Minibinder designs against a GNAT family acetyltransferase

The target was an acetyltransferase (GNAT) family protein.

Target sequence: MGPRRPPTAETPVIRTARIDDPLARPLLDELRREYTERYGSLGDSELSSVPAAHFAPPDGLLLLLVLDGRPVAGGAYRRHDARTAEVKRMWTASDSRRRGHARTVLAALERAAARAGYTRMHLTTGPRQPEARALYLAAGYTPGFDPAADPETLGPLPFDKVLAPAAPEDAPAAPAVRARAGTATRAGRADR

Starting minibinder: MEEKEYELTLELTEEELKLLFSPENAEKIIELASNPKPFSAGMRGIKIIISQDENGRIIIRGKRKGKEVTREELLEAANKFMKNFSNYLQ

Predicted starting complex, target first:
Amino acid sequence: MGPRRPPTAETPVIRTARIDDPLARPLLDELRREYTERYGSLGDSELSSVPAAHFAPPDGLLLLLVLDGRPVAGGAYRRHDARTAEVKRMWTASDSRRRGHARTVLAALERAAARAGYTRMHLTTGPRQPEARALYLAAGYTPGFDPAADPETLGPLPFDKVLAPAAPEDAPAAPAVRARAGTATRAGRADR
Amino acid sequence: MEEKEYELTLELTEEELKLLFSPENAEKIIELASNPKPFSAGMRGIKIIISQDENGRIIIRGKRKGKEVTREELLEAANKFMKNFSNYLQ
């Protein structure tokens, strides 16, 4: 009786990576395609201009959700201020949508940010990304804009969330707080 | 029910654009205008559309329901849009 090959893995695993790691390439390639389609060459320039270090410890983080060695979703945070992390680069592979992957990655980012000492999560998203708006509303983020307003006339849509405290087994990491504890921007001050 | 839509169009050379915007924002506008499809986004209650005509003129259109769009309002909205462009991307 020979060994049976196991069935296809069914449980994705969260992994950390640097955003310039080959494992993160599918995230960057698909985001680039999507943003170039929406914003032309300027969208591509913006994605290329952000240093990888912004999404790396101690101040940032990139997480990938990996299934059978392939990334199927991902996201990152970077420092917004002394107490606030900013979500960036949320992505779900086009062939893996509608499986809860984005929510899984977001929850993992929130837990990691809390462990790193952040007490708030902030983000902005383009007004023509209804899937992103639905994700953050369902995840308990507070919109800093009128959800009934015509999205064709809105600028970037801010969302904010107070993070649950890290559980005790999660908590020993020193906070990533700088001496210049940036004046923590209150939720709703969109122009700062 | 039939709130009127107002529109203002600015037709600018690159030289005029550089007089009206910072060098960084002017370069961003030129880059957006060079896209094969007109670019559009919202800012400050105005829908902004950026394109380029066949002669290389930069076309900035501002559209809003219920209230005329002034030249000053459109230039301010376009400048603020360019300053905040990175926030339109996640």

All structures and outcomes here came from computer prediction, and no binding was measured.

The first design made the mutations A41G, M43Y and I58V in the starting binder and was predicted to bind better. Position 43, on the second strand, kept its backbone hydrogen bond to target T153, neighboring position 41 still only grazed target E152, and position 58 stayed clear of the target. These contacts did not explain the gain. All three mutations were carried forward.

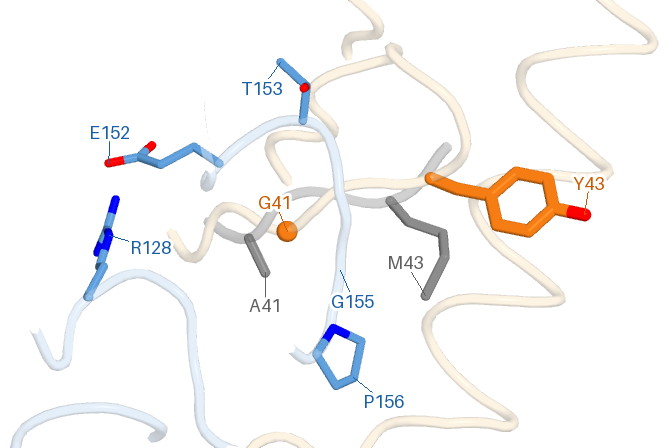
M43Y and A41G near target R128, E152, T153, G155 and P156, with old side chains in gray, new ones in orange and target residues in blue. The close-ups each come from a single predicted structure, whose polar contacts are dashed; the text counts only contacts that most of the models share.

Adding N35L and F81D gave a design predicted to bind far better. In a binder loop, N35 had only brushed target R38, Y39 and G40, whereas leucine packed against Y39, plausibly because a nonpolar side chain suits an aromatic ring. On the third helix, D81 came lightly against target G155 and P156, where phenylalanine had made no steady contact. Binder E31 lost some contact with target S41 and L42. Neither mutation was tested alone, and both were kept in the best design so far.

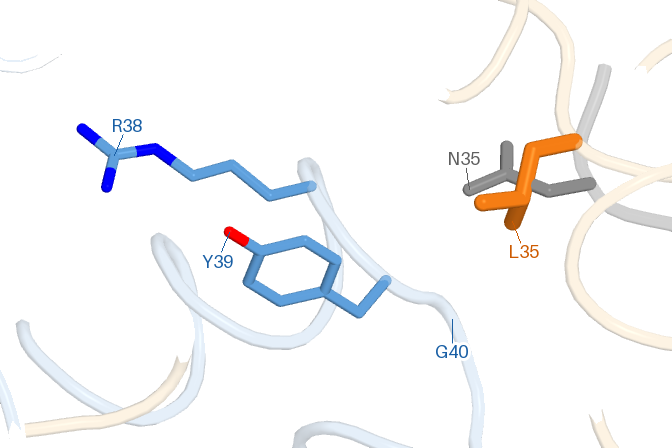
N35L beside target R38, Y39 and G40.

With L32E and F85Y, predicted binding was far worse. L32, on the second helix, had packed against target L42, and glutamate replaced that contact with a hydrogen bond to target S41. On the third helix, Y85 retained target L42 but lost Y39. Binder K28 and L35 also came away from these two residues. Added polarity probably disrupted the packing around them, and the pair was dropped.

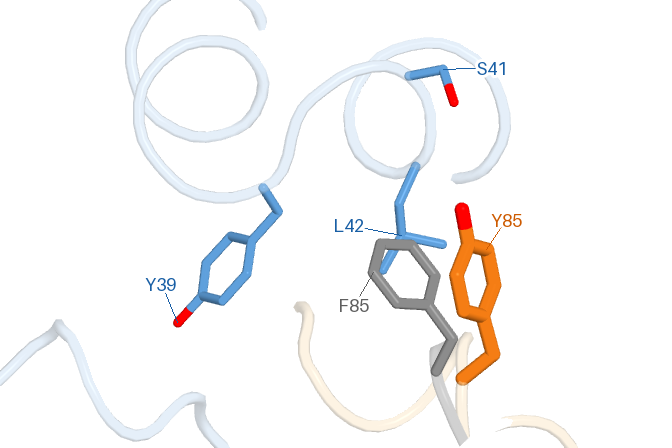
F85Y with target Y39, S41 and L42.

L32Q, R44L and G45A were also predicted to bind far worse than the best design so far. The binder shifted on the target. Q32 no longer reached target L42, and loop positions 44 and 45 both lost their backbone hydrogen bonds to target T153. Alanine may have restricted a turn that glycine allowed, but two separate patches had changed, so the cause was uncertain.

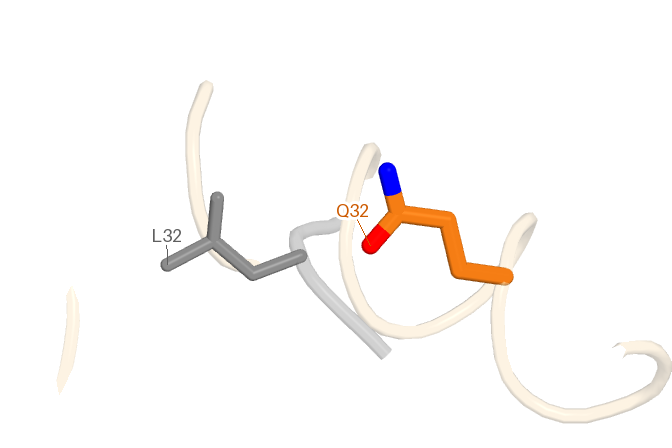
L32Q, with the old binder laid onto the new pose and no target residue near enough to draw.

The combination of K28S, D81W and Q90E weakened predicted binding greatly. S28 still touched target L42, and W81 packed on target Y39 in place of the light contact with G155 and P156. At the binder's C-terminus, E90 kept hydrogen bonds to target Y35, R89 and Y136 and added one to T125, but lost packing on M90. Putting extra charge into this pocket may have cost more than the new bond returned, though the other mutations could also have been responsible.

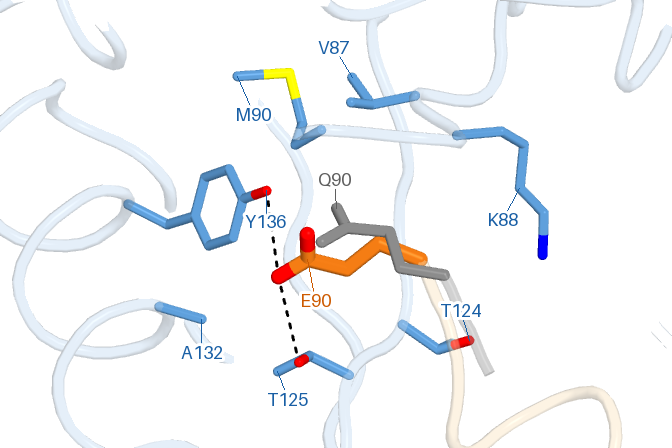
Q90E among target K88, M90, T124, T125 and Y136.

K28R with D81N left predicted binding about the same. Arginine packed on target L42 as lysine had, while N81 gave up the faint contact with target G155 and P156. This suggested that the aspartate's charge mattered little. The best design so far retained K28 and D81.

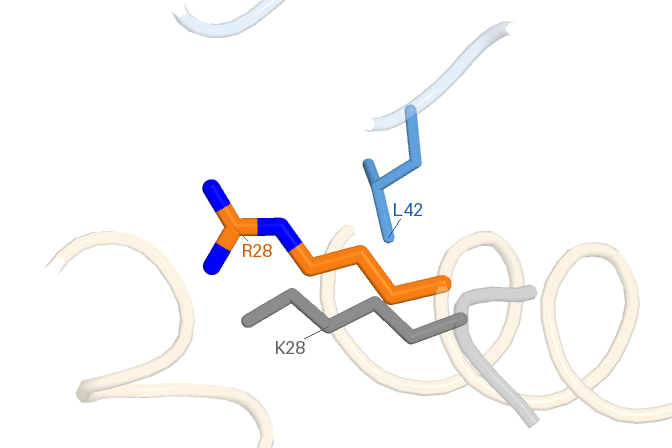
K28R next to target L42.

A design carrying R44N, I46V and K47M was predicted to bind worse. On the third strand, K47 had formed a salt bridge with target E152. Methionine packed on target E152 and T153 but could not pair with the charge. N44 lost the backbone hydrogen bond to target T153, and position 46 still just skimmed that residue. The missing salt bridge was a plausible cause, and none of the mutations was kept.

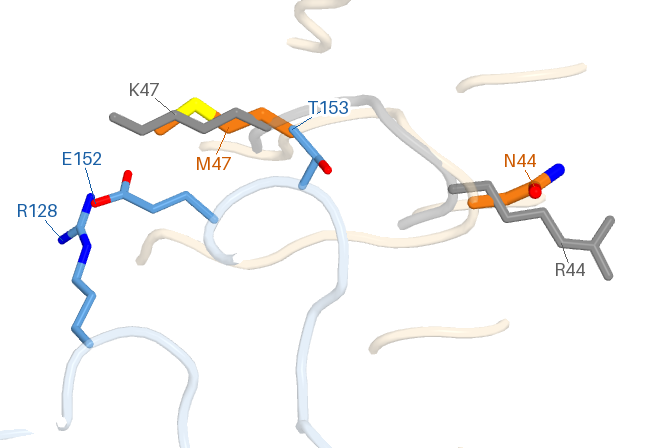
K47M and R44N near target R128, E152 and T153.

Predicted binding became far worse with L32W, S40Q and I46L. Tryptophan packed on both target Y39 and L42, where leucine had reached only L42. On the second strand, Q40 lost the serine's hydrogen bond to target R128 and made only glancing contact with R128 and E152. L46 stayed at the edge of target T153. The wider reach of W32 did not rescue the design, and its bulk may have fitted poorly.

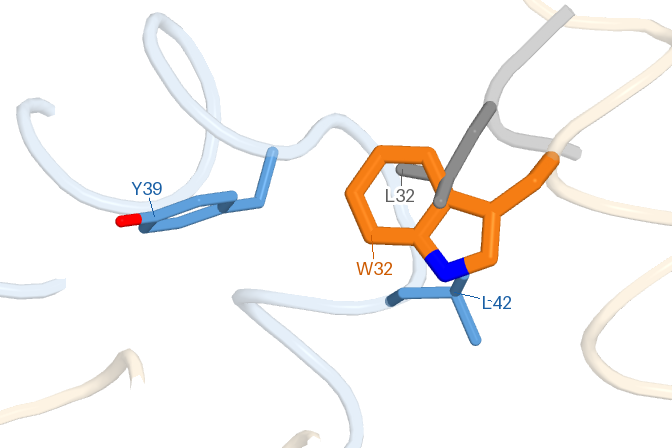
L32W against target Y39 and L42.

K37E, S40V and L89F together were predicted to bind better. V40 also gave up the hydrogen bond to target R128, but packed against R128 and E152, and valine generally suits a strand. Near the C-terminus, F89 kept the leucine's packing on target Y35, Y39 and E46 and its backbone hydrogen bond to K88, and reached G43 as well. Binder Q90 gained packing on target Y136, while loop position 37 stayed off the interface. Fuller packing at 40, 89 or both probably helped. This became the best design so far.

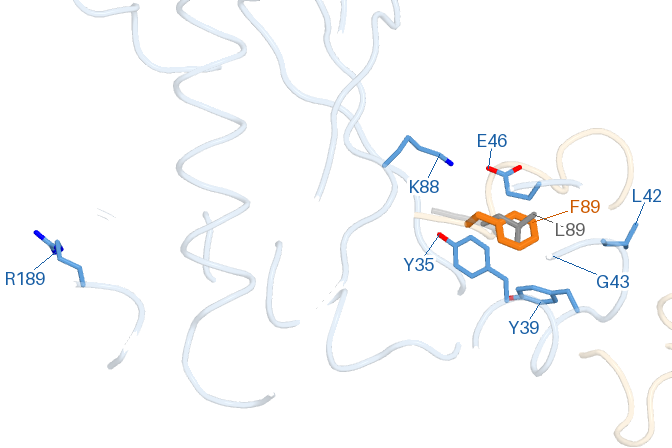
L89F among target Y35, Y39, L42, G43, E46 and K88.

The next design, with K28M, G42S and F85T, was predicted to bind far worse. It could not be placed reliably on the target, so its contacts were unknown. Previously, binder G42 had made a backbone hydrogen bond to target G155, K28 had rested on target L42, and F85 had covered target Y39 and L42. Losing the aromatic ring or the glycine's flexibility could have contributed.

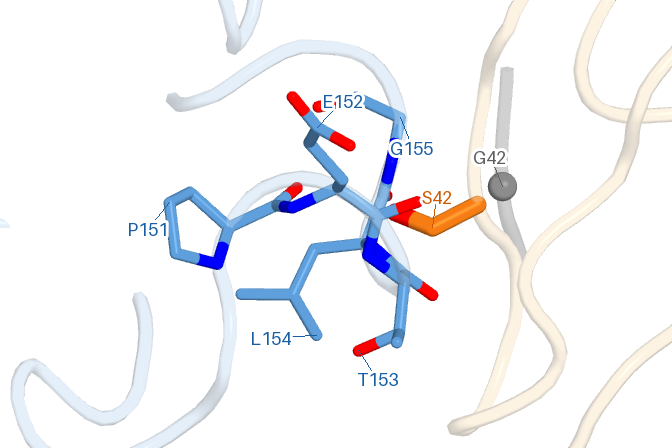
G42S near target E152, T153, L154 and G155, with the variant laid onto the earlier design's pose.

E31R, L32A and I46F produced a large fall in predicted binding. R31 stayed on target L42 but moved its hydrogen bond from target S41 to S45. L32 had by now been packing on both target Y39 and L42, whereas alanine hardly reached L42, which probably left a gap. F46 only grazed target E152 and T153, and binder V40 and K47 lost packing on target R128 and T153, respectively.

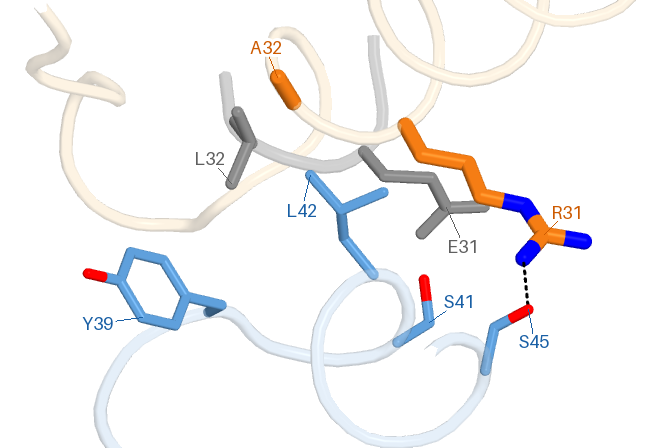
E31R and L32A with target Y39, S41, L42 and S45.

For G42M with R44V, the prediction was worse binding. Methionine packed along target T153, L154 and G155, but the glycine's backbone hydrogen bond to G155 disappeared, as did the one from binder Y43 to target T153. V44 lost a marginal contact with target T153. Side-chain packing appeared to be a poor substitute for backbone pairing along this target segment.

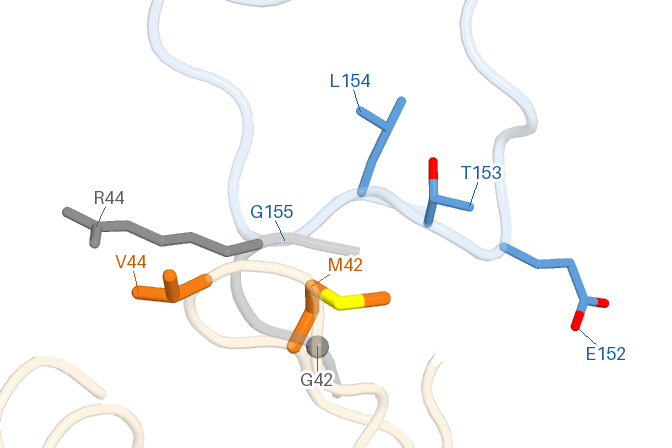
G42M and R44V beside target E152, T153, L154 and G155.

A design combining L32V, G42N and F85V was predicted to bind far worse. No dependable arrangement of the complex emerged. The mutations shrank two side chains that had covered target Y39 and L42 and replaced the glycine paired with target G155, so either patch could have been the cause.

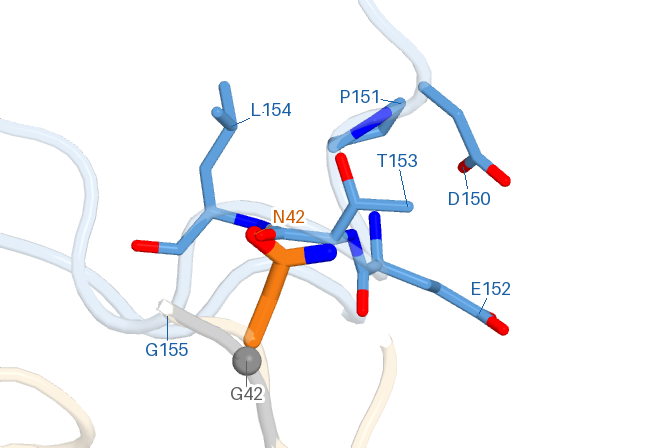
G42N near target residues D150 to G155, with the variant laid onto the earlier design's pose.

E31L, L35F and G41D likewise made predicted binding far worse, leaving the binder's position uncertain. Leucine could not make the side-chain hydrogen bond that E31 had offered target S41, and phenylalanine added bulk where L35 had met target Y39. Aspartate at 41 would have put a negative charge near target E152. These effects could not be separated.

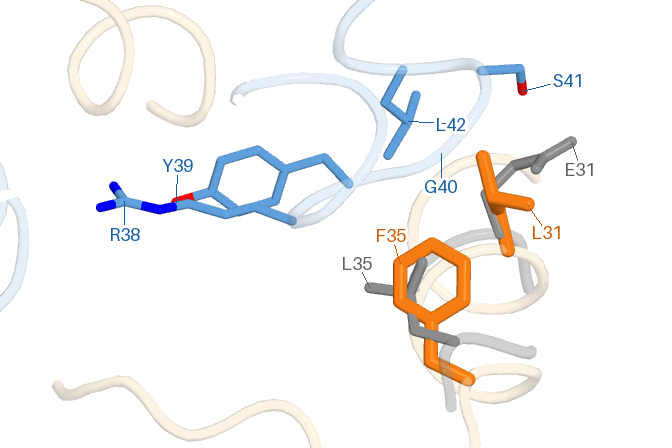
E31L and L35F near target R38, Y39, G40, S41 and L42.

With E31Q, R44G and N87K, the design was predicted to bind about as well as the best design so far. Q31 preserved the hydrogen bond to target S41 and the packing on L42, and G44 remained in light contact with target T153. On the third helix, K87 packed on target T124 and P156 and kept the hydrogen bond to T124. That bond involved backbone, which may explain the tolerance. Binder L32 lost contact with target Y39, and the mutations were not adopted.

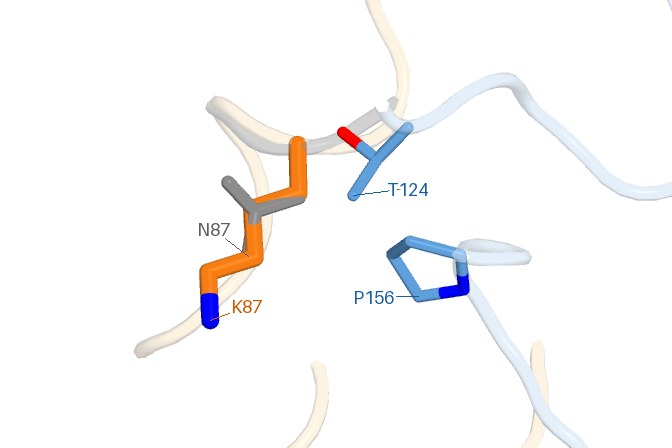
N87K beside target T124 and P156.

K28P, F85V and Q90M led to far worse predicted binding. P28 lost target L42, and proline may have distorted the second helix. V85 held target L42 but no longer covered Y39. M90 kept backbone hydrogen bonds to target Y35 and R89, but lost the glutamine's hydrogen bond to Y136 and its packing on target M90 and Y136. Each mutation removed a contact, so none could be singled out.

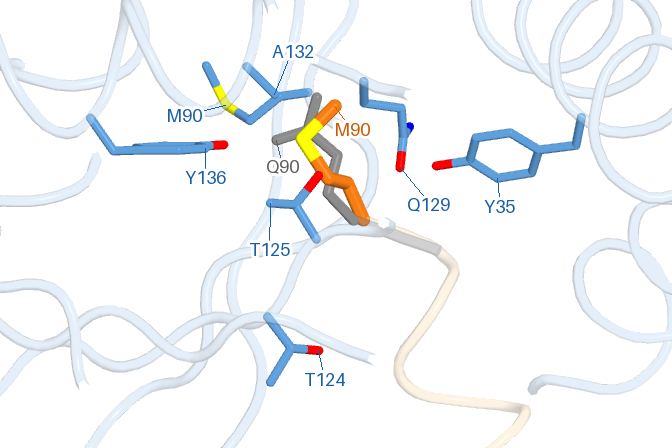
Q90M among target Y35, M90, T124, T125 and Y136.

The mutations F39W, G41H and I46N were predicted to make binding far worse. Binder W39 packed on target Y39 as phenylalanine had, H41 brushed target E152 and L154, and N46 still skimmed target T153. Binder G42 gained a backbone hydrogen bond to target L154, but Y43 lost its bond to T153, and V40 and L32 came off target R128 and Y39, respectively. The larger side chains may have displaced the second strand.

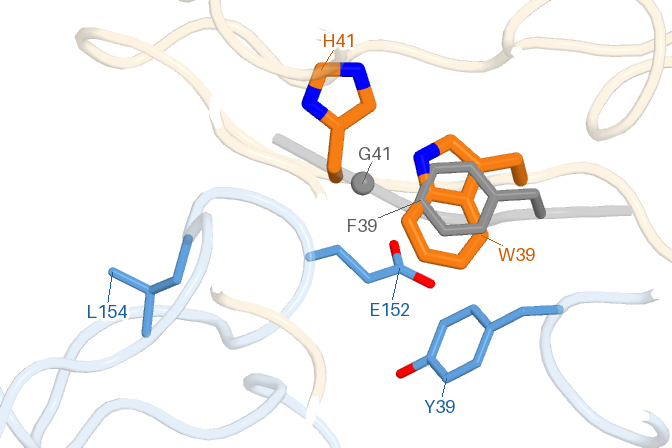
F39W and G41H with target Y39, E152 and L154.

The best design overall carried N35L, K37E, S40V, A41G, M43Y, I58V, F81D and L89F. It was predicted to bind far better than the starting binder, with a confidently modelled interface.

Final sequence: MEEKEYELTLELTEEELKLLFSPENAEKIIELASLPEPFVGGYRGIKIIISQDENGRVIIRGKRKGKEVTREELLEAANKDMKNFSNYFQ

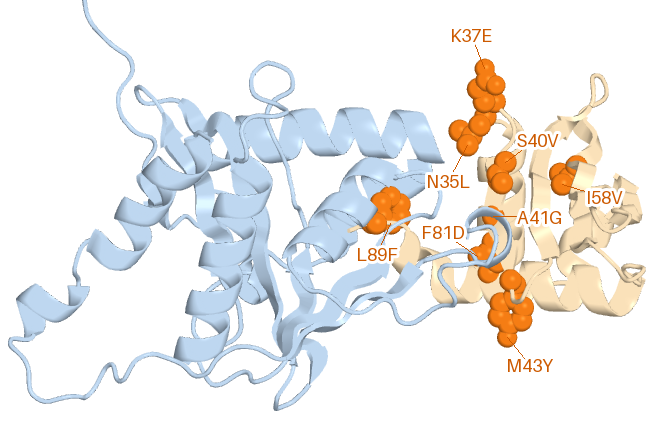
The final complex, with the target in pale blue, the binder in pale orange and side chains that differ from the start as orange spheres.

The predictions favored well-fitted nonpolar packing around target Y39 and L42, supplied by binder L32, L35, F39, F85 and F89, with Y88 bridging to target P127, G155 and P156. Every design that replaced L32 or F85 was predicted to bind far worse, although each carried other mutations too. Beside this patch, the predictions accepted lysine or arginine at 28 and glutamate or glutamine at 31.

Along target E152 to G155, they favored backbone pairing through binder G42, Y43 and G45, with glycine at 41, valine at 40 against target R128 and E152, and lysine at 47 for the salt bridge. At the C-terminus they favored glutamine at 90, hydrogen bonded to target Y136. Positions 44, 81 and 87 tolerated some substitutions. On these predictions, the changes to avoid were polar or resized side chains at 32 and 85, replacement of the glycines at 41, 42 and 45, and loss of K47 or Q90.